Q: The target is a thioesterase domain-containing protein from Burkholderiaceae.

Target sequence: MKLNPFIDLLGARVEVWRDGYAEIVLPVTPSLQNSGGILHGGVTAALLDSVCGLAGLFNREAGKQRVGSTLSLTLSYLEKGVGTHIVGKGYVQREGRSVFFANGEAWTDSGVLIATAQGVFSHATFAA

Starting minibinder: SHRHGGLIVETEPSEYSTPEDPRVNVKVYDEKGILLVNFFDRDAREPVSYEDDDGNEVVIEPAA

Predicted complex (target, then binder):
């Protein structure tokens, strides 16, 4: 699934979306790497921002959609981003009235955890 | 769409599907029609799975 113009530009795609959880896959292309062949940290941040936000925006009700914005995002970069693709996994930790808290993990295709994230997101539900 | 136990499963080709690489989108609903999970752009020949609200693994096999 395509998510928005910026995420589409990066070549990332949503693969799983359910209540409180999402997965986004990002193919690693040369344009996303630094001169040393390592995924740019800003790209990992965009992936984790998107997957954390998406995890809290799943709506089970027909005719309605949930939208939101990032209020804060904190990342820890654990390993170099090397691989053919990166899988972002996001899961809601706590949902409040107008905000939700979500955690994210970025994994290489070889199973290396390269970064984690914690974020706070606004949300609102509208008629679709 | 197909019934699978107490579930309703809708499958359609994804926008990236080709004859050489068949890809599907899969939506799973409960018996009341509530959407439980969306899978996007998955290999049409492979099962999909998710964890339900009770923590059990639910596996949806590909269509025959």
């Amino acid at each position: 699934m395509k998510l928005n113009p910026f995420i589409d530009l990066l070549g990332a795609r949503v693969e799983v979306w359910r209540d409180g959880y999402a997965e986004i896959v990002l193919p690693v292309t040369p344009s996303l790497q630094n001169s040393g062949g390592i995924l740019h940290g800003g790209v990992t941040a965009a992936l984790l921002d998107s997957v954390c936000g998406l995890a809290g925006l799943f709506n089970r009700e027909a005719g309605k959609q949930r939208v939101g914005s990032t209020l804060s995002l904190t990342l820890s970069y654990l390993e170099k981003g090397v691989g053919t693709h990166i899988v972002g996994k996001g899961y809601v930790q706590r949902e409040g009235r107008s905000v939700f808290f979500a955690n994210g993990e970025a994994w290489t295709d070889s199973g290396v955890l390269i970064a984690t994230a914690q974020g706070v997101f606004s949300h609102a539900t509208f008629a679709a | 769409s197909h019934r699978h136990g107490g579930l309703i499963v809708e499958t359609e080709p994804s926008e990236y599907s080709t004859p050489e690489d068949p890809r599907v989108n899969v939506k799973v609903y409960d018996e009341k029609g509530i959407l439980l999970v969306n899978f996007f752009d998955r290999d049409a020949r492979e099962p999909v799975s998710y964890e339900d609200d009770d923590g059990n693994e639910v596996v949806i096999e590909p269509a025959a």

A: All structures and binding effects here are predicted by a model, and none is an experimental finding.

Q: The first trial is L35F/L36E. The binder's loop residue L35 rests on target F58, while L36 grazes target R18, D19, F58 and R60. What happens?

A: A large predicted loss. The model finds no convincing placement for the binder. A bulky ring may crowd F58, or the new acid may be repelled by D19, but the two effects cannot be separated.

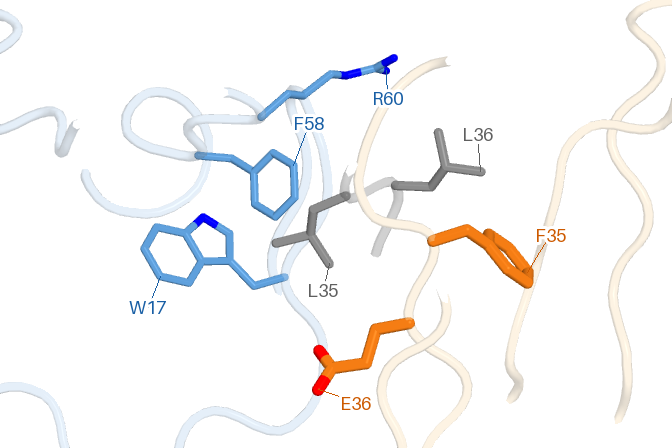
L35F/L36E overlaid on the earlier pose near target W17, F58 and R60, with old side chains gray, new ones orange and target residues blue. The close-ups each come from a single predicted structure, whose polar contacts are dashed; the text follows the consensus of the predictions, so the two can differ.

Q: What about F39E/Y50M? Binder strand residues F39 and Y50 lie against target V16 and R18, respectively.

A: This variant is far less likely to bind, by the model, and has no reliable pose. Putting a charge against nonpolar V16 is a plausible cause, though losing the tyrosine may also matter.

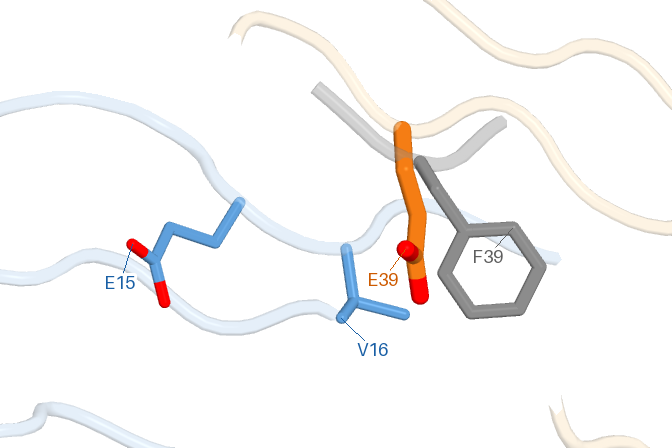
F39E overlaid on the earlier pose, beside target E15 and V16.

Q: In Y16Q/N38D, the binder's Y16 starts against target R13, and N38 has a backbone hydrogen bond with target W17. How does it fare?

A: Predicted binding is essentially unchanged, so the starting sequence remains the working design. Q16 only brushes R13. D38 keeps the backbone bond, which needs no particular side chain.

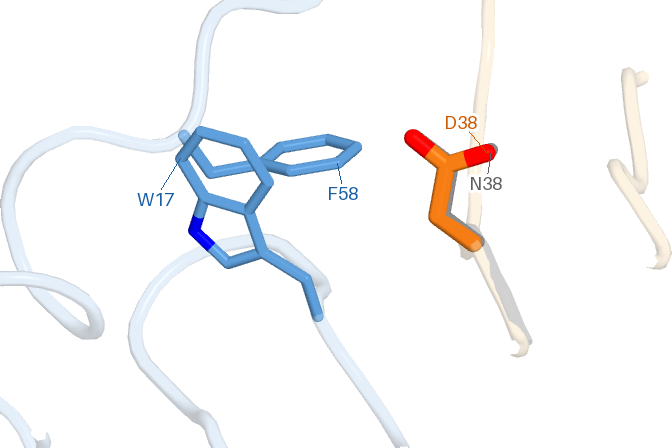
N38D with target W17 and F58.

Q: And N38S/D53E? Binder N38 pairs with target W17, while D53, in a loop, has no lasting target contact.

A: The model sees no real difference. S38 preserves the backbone bond and E53 stays free of steady contacts, suggesting that the asparagine side chain contributes little.

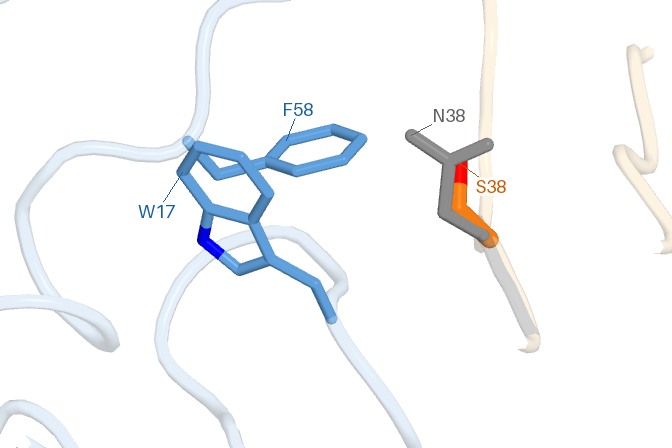
N38S beside target W17 and F58.

Q: What does N38M do alone, at that same binder position opposite target W17?

A: It brings a large predicted loss. No dependable pose emerges, so there are no contacts to explain why.

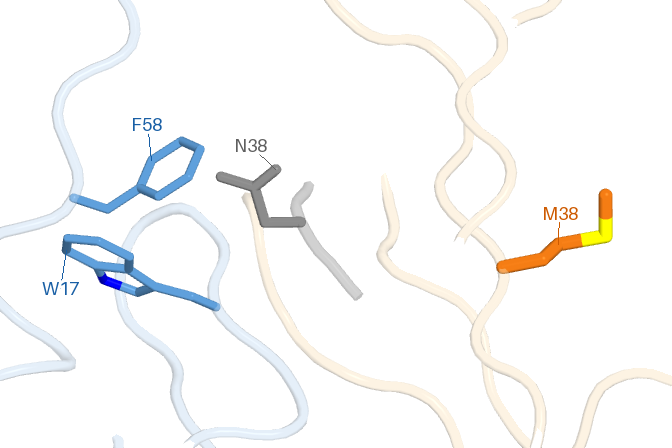
N38M overlaid on the earlier pose, near target W17 and F58.

Q: Y16D/F39Q replaces the binder's rings on target R13 and V16. What is the result?

A: It is predicted to bind more weakly, and its placement is uncertain. Both polar replacements of F39 accompany losses, which suggests that V16 prefers a hydrophobic partner, although neither mutation is isolated.

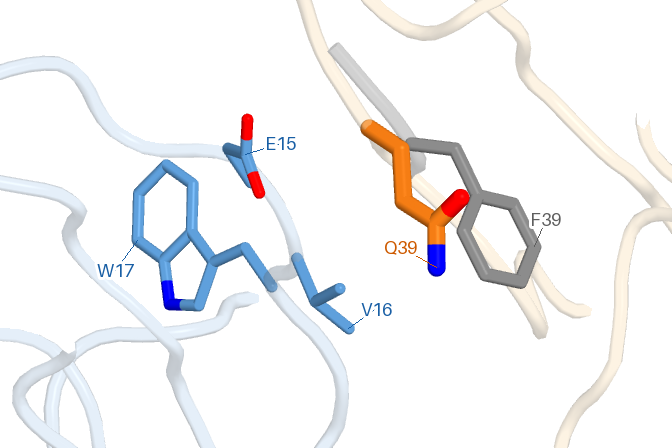
F39Q overlaid on the earlier pose, with target E15, V16 and W17.

Q: Next is I34R/N38M. Binder loop residue I34 leans on target R60, and N38 pairs with target W17. How do they do?

A: The pair gives a predicted gain and becomes the working design. R34 only skims R60, while M38 keeps the backbone bond and nestles against target W17 and F58. Flexible, nonpolar methionine plausibly suits those rings. Yet N38M alone is a large predicted loss, so any benefit depends on R34, for reasons the contacts don't reveal.

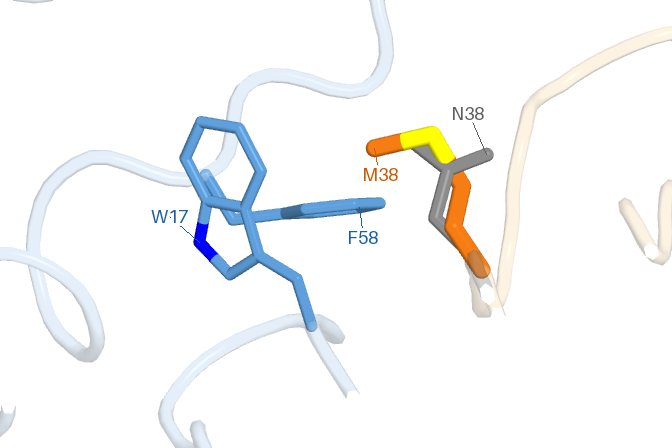
N38M alongside target W17 and F58.

Q: How about M38Y, where the binder's methionine sits against target W17 and F58?

A: The variant is predicted to bind much more weakly. Y38 retains the backbone bond but loses the packing on both rings. A rigid aromatic probably cannot settle where methionine bends to fit.

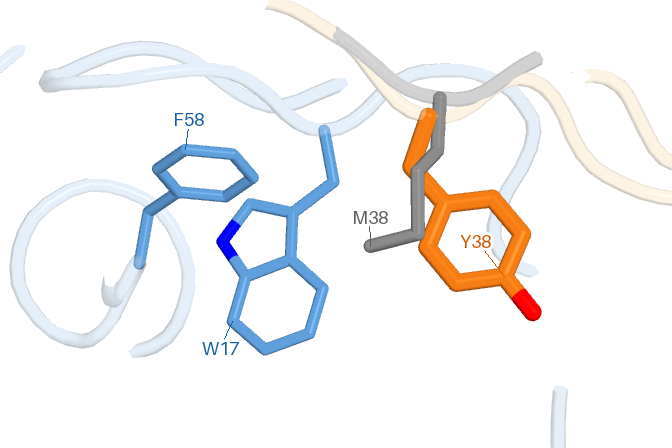
M38Y near target W17 and F58.

Q: In L35M/L36R, binder L35 starts on target F58, and L36 lightly touches target R18, D19, F58 and R60. What follows?

A: A predicted loss. M35 stays on F58 and adds backbone hydrogen bonding with R60, but R36 brings a positive charge near that arginine. Binder D53 loses the salt bridge it has with R60 in the working design, and binder Y50 leaves R18. Repulsion may outweigh the new bonding.

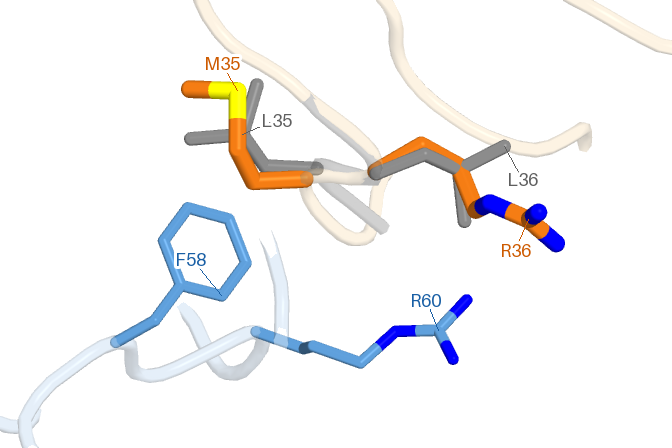
L35M/L36R with target F58 and R60.

Q: What does E51P do? The binder's E51 is a strand residue that just reaches target R18.

A: It is more likely to bind, by the model, and joins the working design. P51 lies against R18 as binder Y50 gives up that contact, and binder L35 gains a backbone hydrogen bond with target R60. Proline may offer a compact surface for the arginine's hydrocarbon stretch while adjusting the nearby backbone.

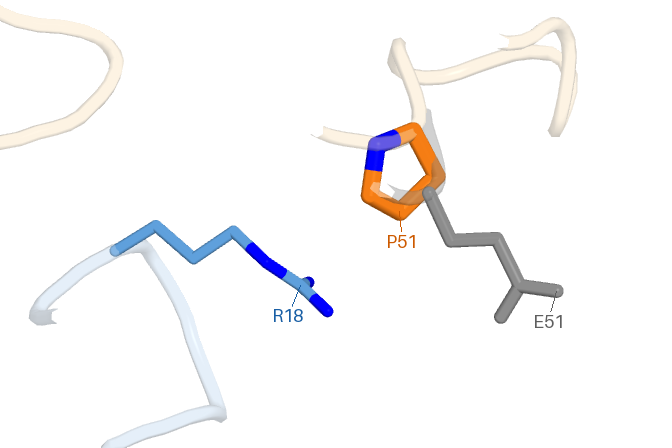
E51P beside target R18.

Q: And Y16Q/V37A? Binder Y16 now both hydrogen-bonds to and rests on target R13, while strand residue V37 lies against target R18.

A: Predicted binding holds level, and neither mutation is kept. Q16 stays against R13 without the hydrogen bond, and A37 only grazes target W17, R18 and F58. Binder D41 gains a salt bridge with R13, which may offset the lighter contacts.

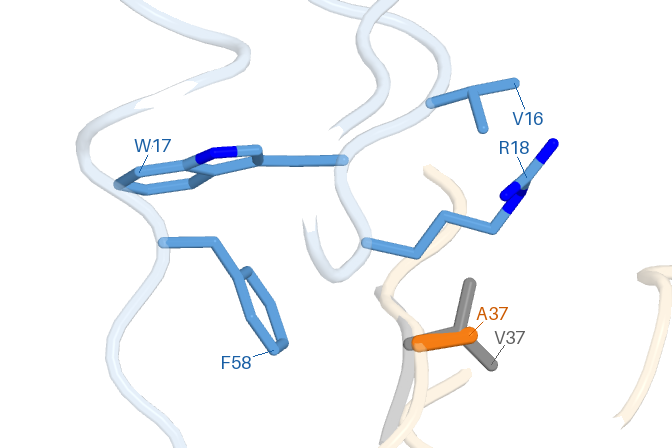
V37A among target V16, W17, R18 and F58.

Q: In L35I/D41N, binder L35 has its contact with target F58 and backbone bond with R60, while D41 sits near the like-charged target E15. What happens?

A: The pair is predicted to bind more tightly, and both mutations enter the working design. I35 keeps leucine's contacts and also presses against R60. Neutral N41 lightly touches target R13 and E15. Closer packing, relief of repulsion or both could be responsible.

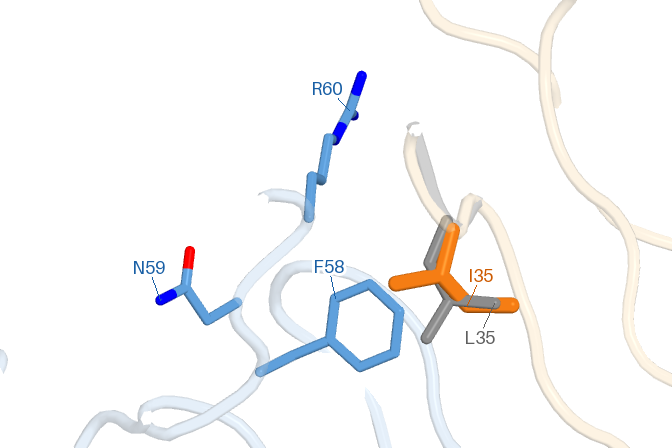
L35I with target F58, N59 and R60.

Q: What about L36V/F40S? Binder L36 skims target R18, D19, F58 and R60. F40 covers target M1, V14 and E15, and shares a backbone bond with E15.

A: This is less likely to bind, by the model. V36 no longer reaches R60. S40 keeps the E15 bond and hydrogen-bonds to V14's backbone, and binder M38 now meets M1. These additions probably cannot replace the ring's broad packing, though L36V may share the blame.

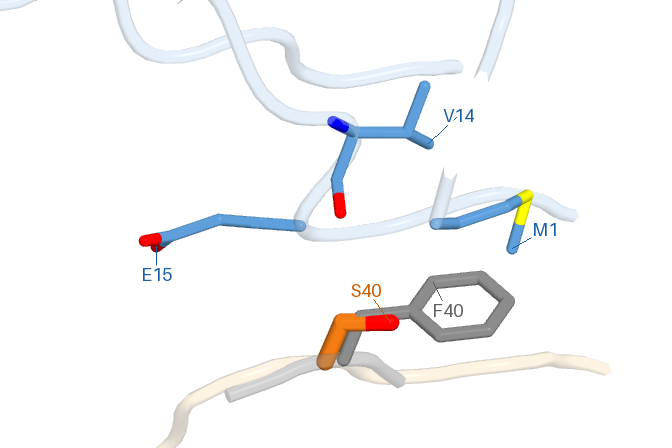
F40S near target M1, V14 and E15.

Q: N25D/K27E changes binder strand residues with no stable target contact. Does it matter?

A: The prediction hardly moves, and the working design stands. Neither acid engages the target, so the added negative charge is probably too distant to count.

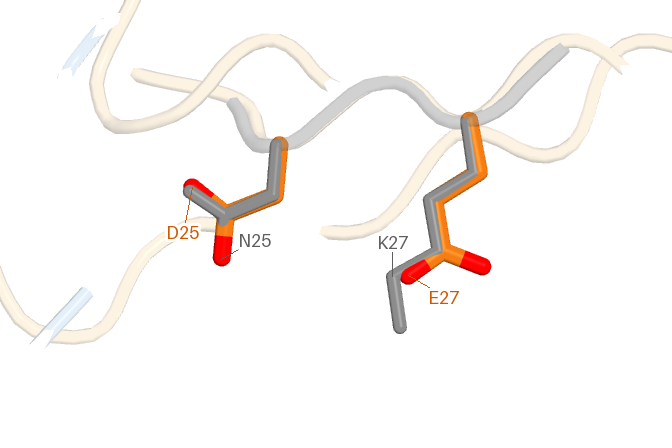
N25D/K27E, with no target residue near enough to draw.

Q: How does R42A fare, given that binder R42 brushes target E15 and V16?

A: It is neutral in the model and is not kept. A42 makes no steady contact, suggesting that the arginine's glancing touch adds little.

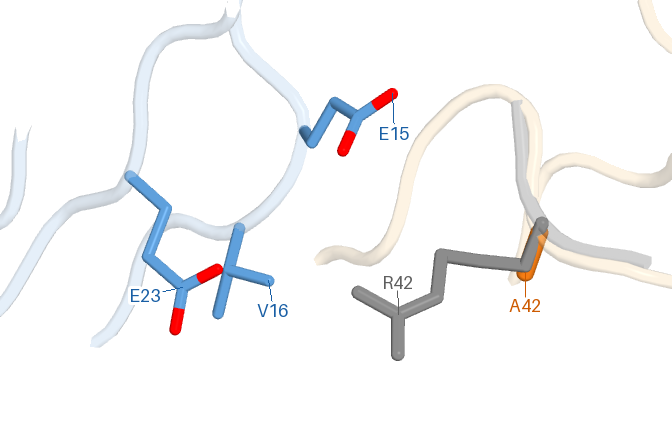
R42A with target E15, V16 and E23.

Q: And N41E, where the binder's asparagine lightly touches target R13 and E15?

A: The result is a predicted loss, so N41 stays. E41 holds no lasting contact. An acid may be unwelcome near E15, consistent with the earlier gain that includes D41N.

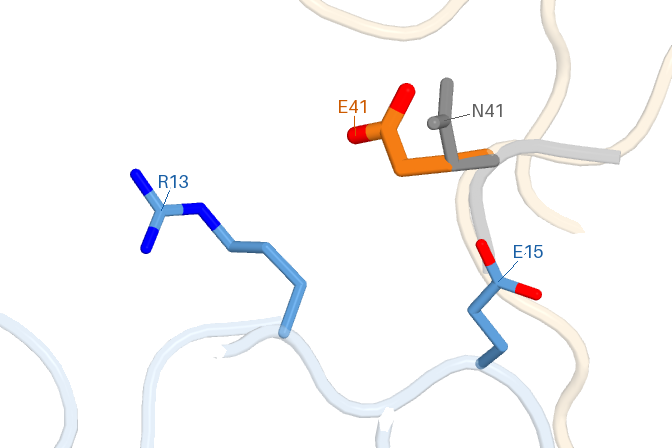
N41E near target R13 and E15.

Q: Which design comes out best overall?

A: The one carrying I34R/L35I/N38M/D41N/E51P. It is predicted to bind far more tightly than the start, with a confidently modelled interface.

Final sequence: SHRHGGLIVETEPSEYSTPEDPRVNVKVYDEKGRILVMFFNRDAREPVSYPDDDGNEVVIEPAA

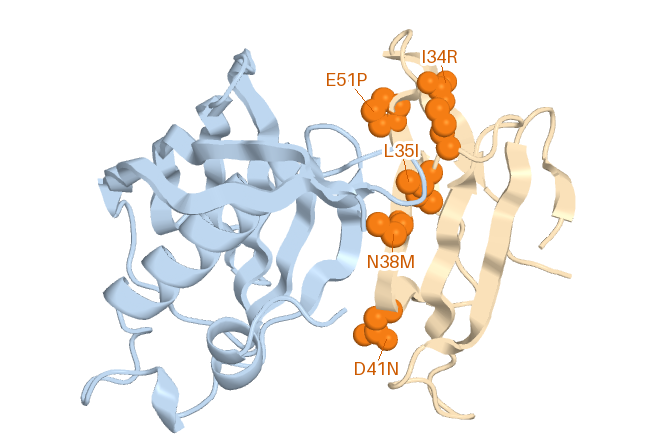
The final complex, with the target pale blue, the binder pale orange and side chains that differ from the start as orange spheres.

Q: What does this target want from a binder?

A: The predictions favor a binder strand that pairs with the target's strand, through backbone bonds from positions 38 and 40 to target W17 and E15. Nonpolar side chains accompany that pairing: F39 on target V16, F40 across target M1, V14 and E15, and flexible M38 against target W17 and F58, provided binder R34 is present.

Nearby, they favor branched, hydrophobic I35 against target F58 and R60, with a backbone bond to R60, which also meets binder R34 and forms a salt bridge with binder D53. Compact P51 suits target R18, alongside binder V37, and neutral N41 suits the neighborhood of target E15. Binder positions 16, 25, 27 and 42 appear more forgiving.

The predictions argue against tyrosine at binder position 38 and glutamate at 41. Less certainly, since these come from paired mutations, they also discourage a charge at 36 and polar replacements for the rings at 39 and 40.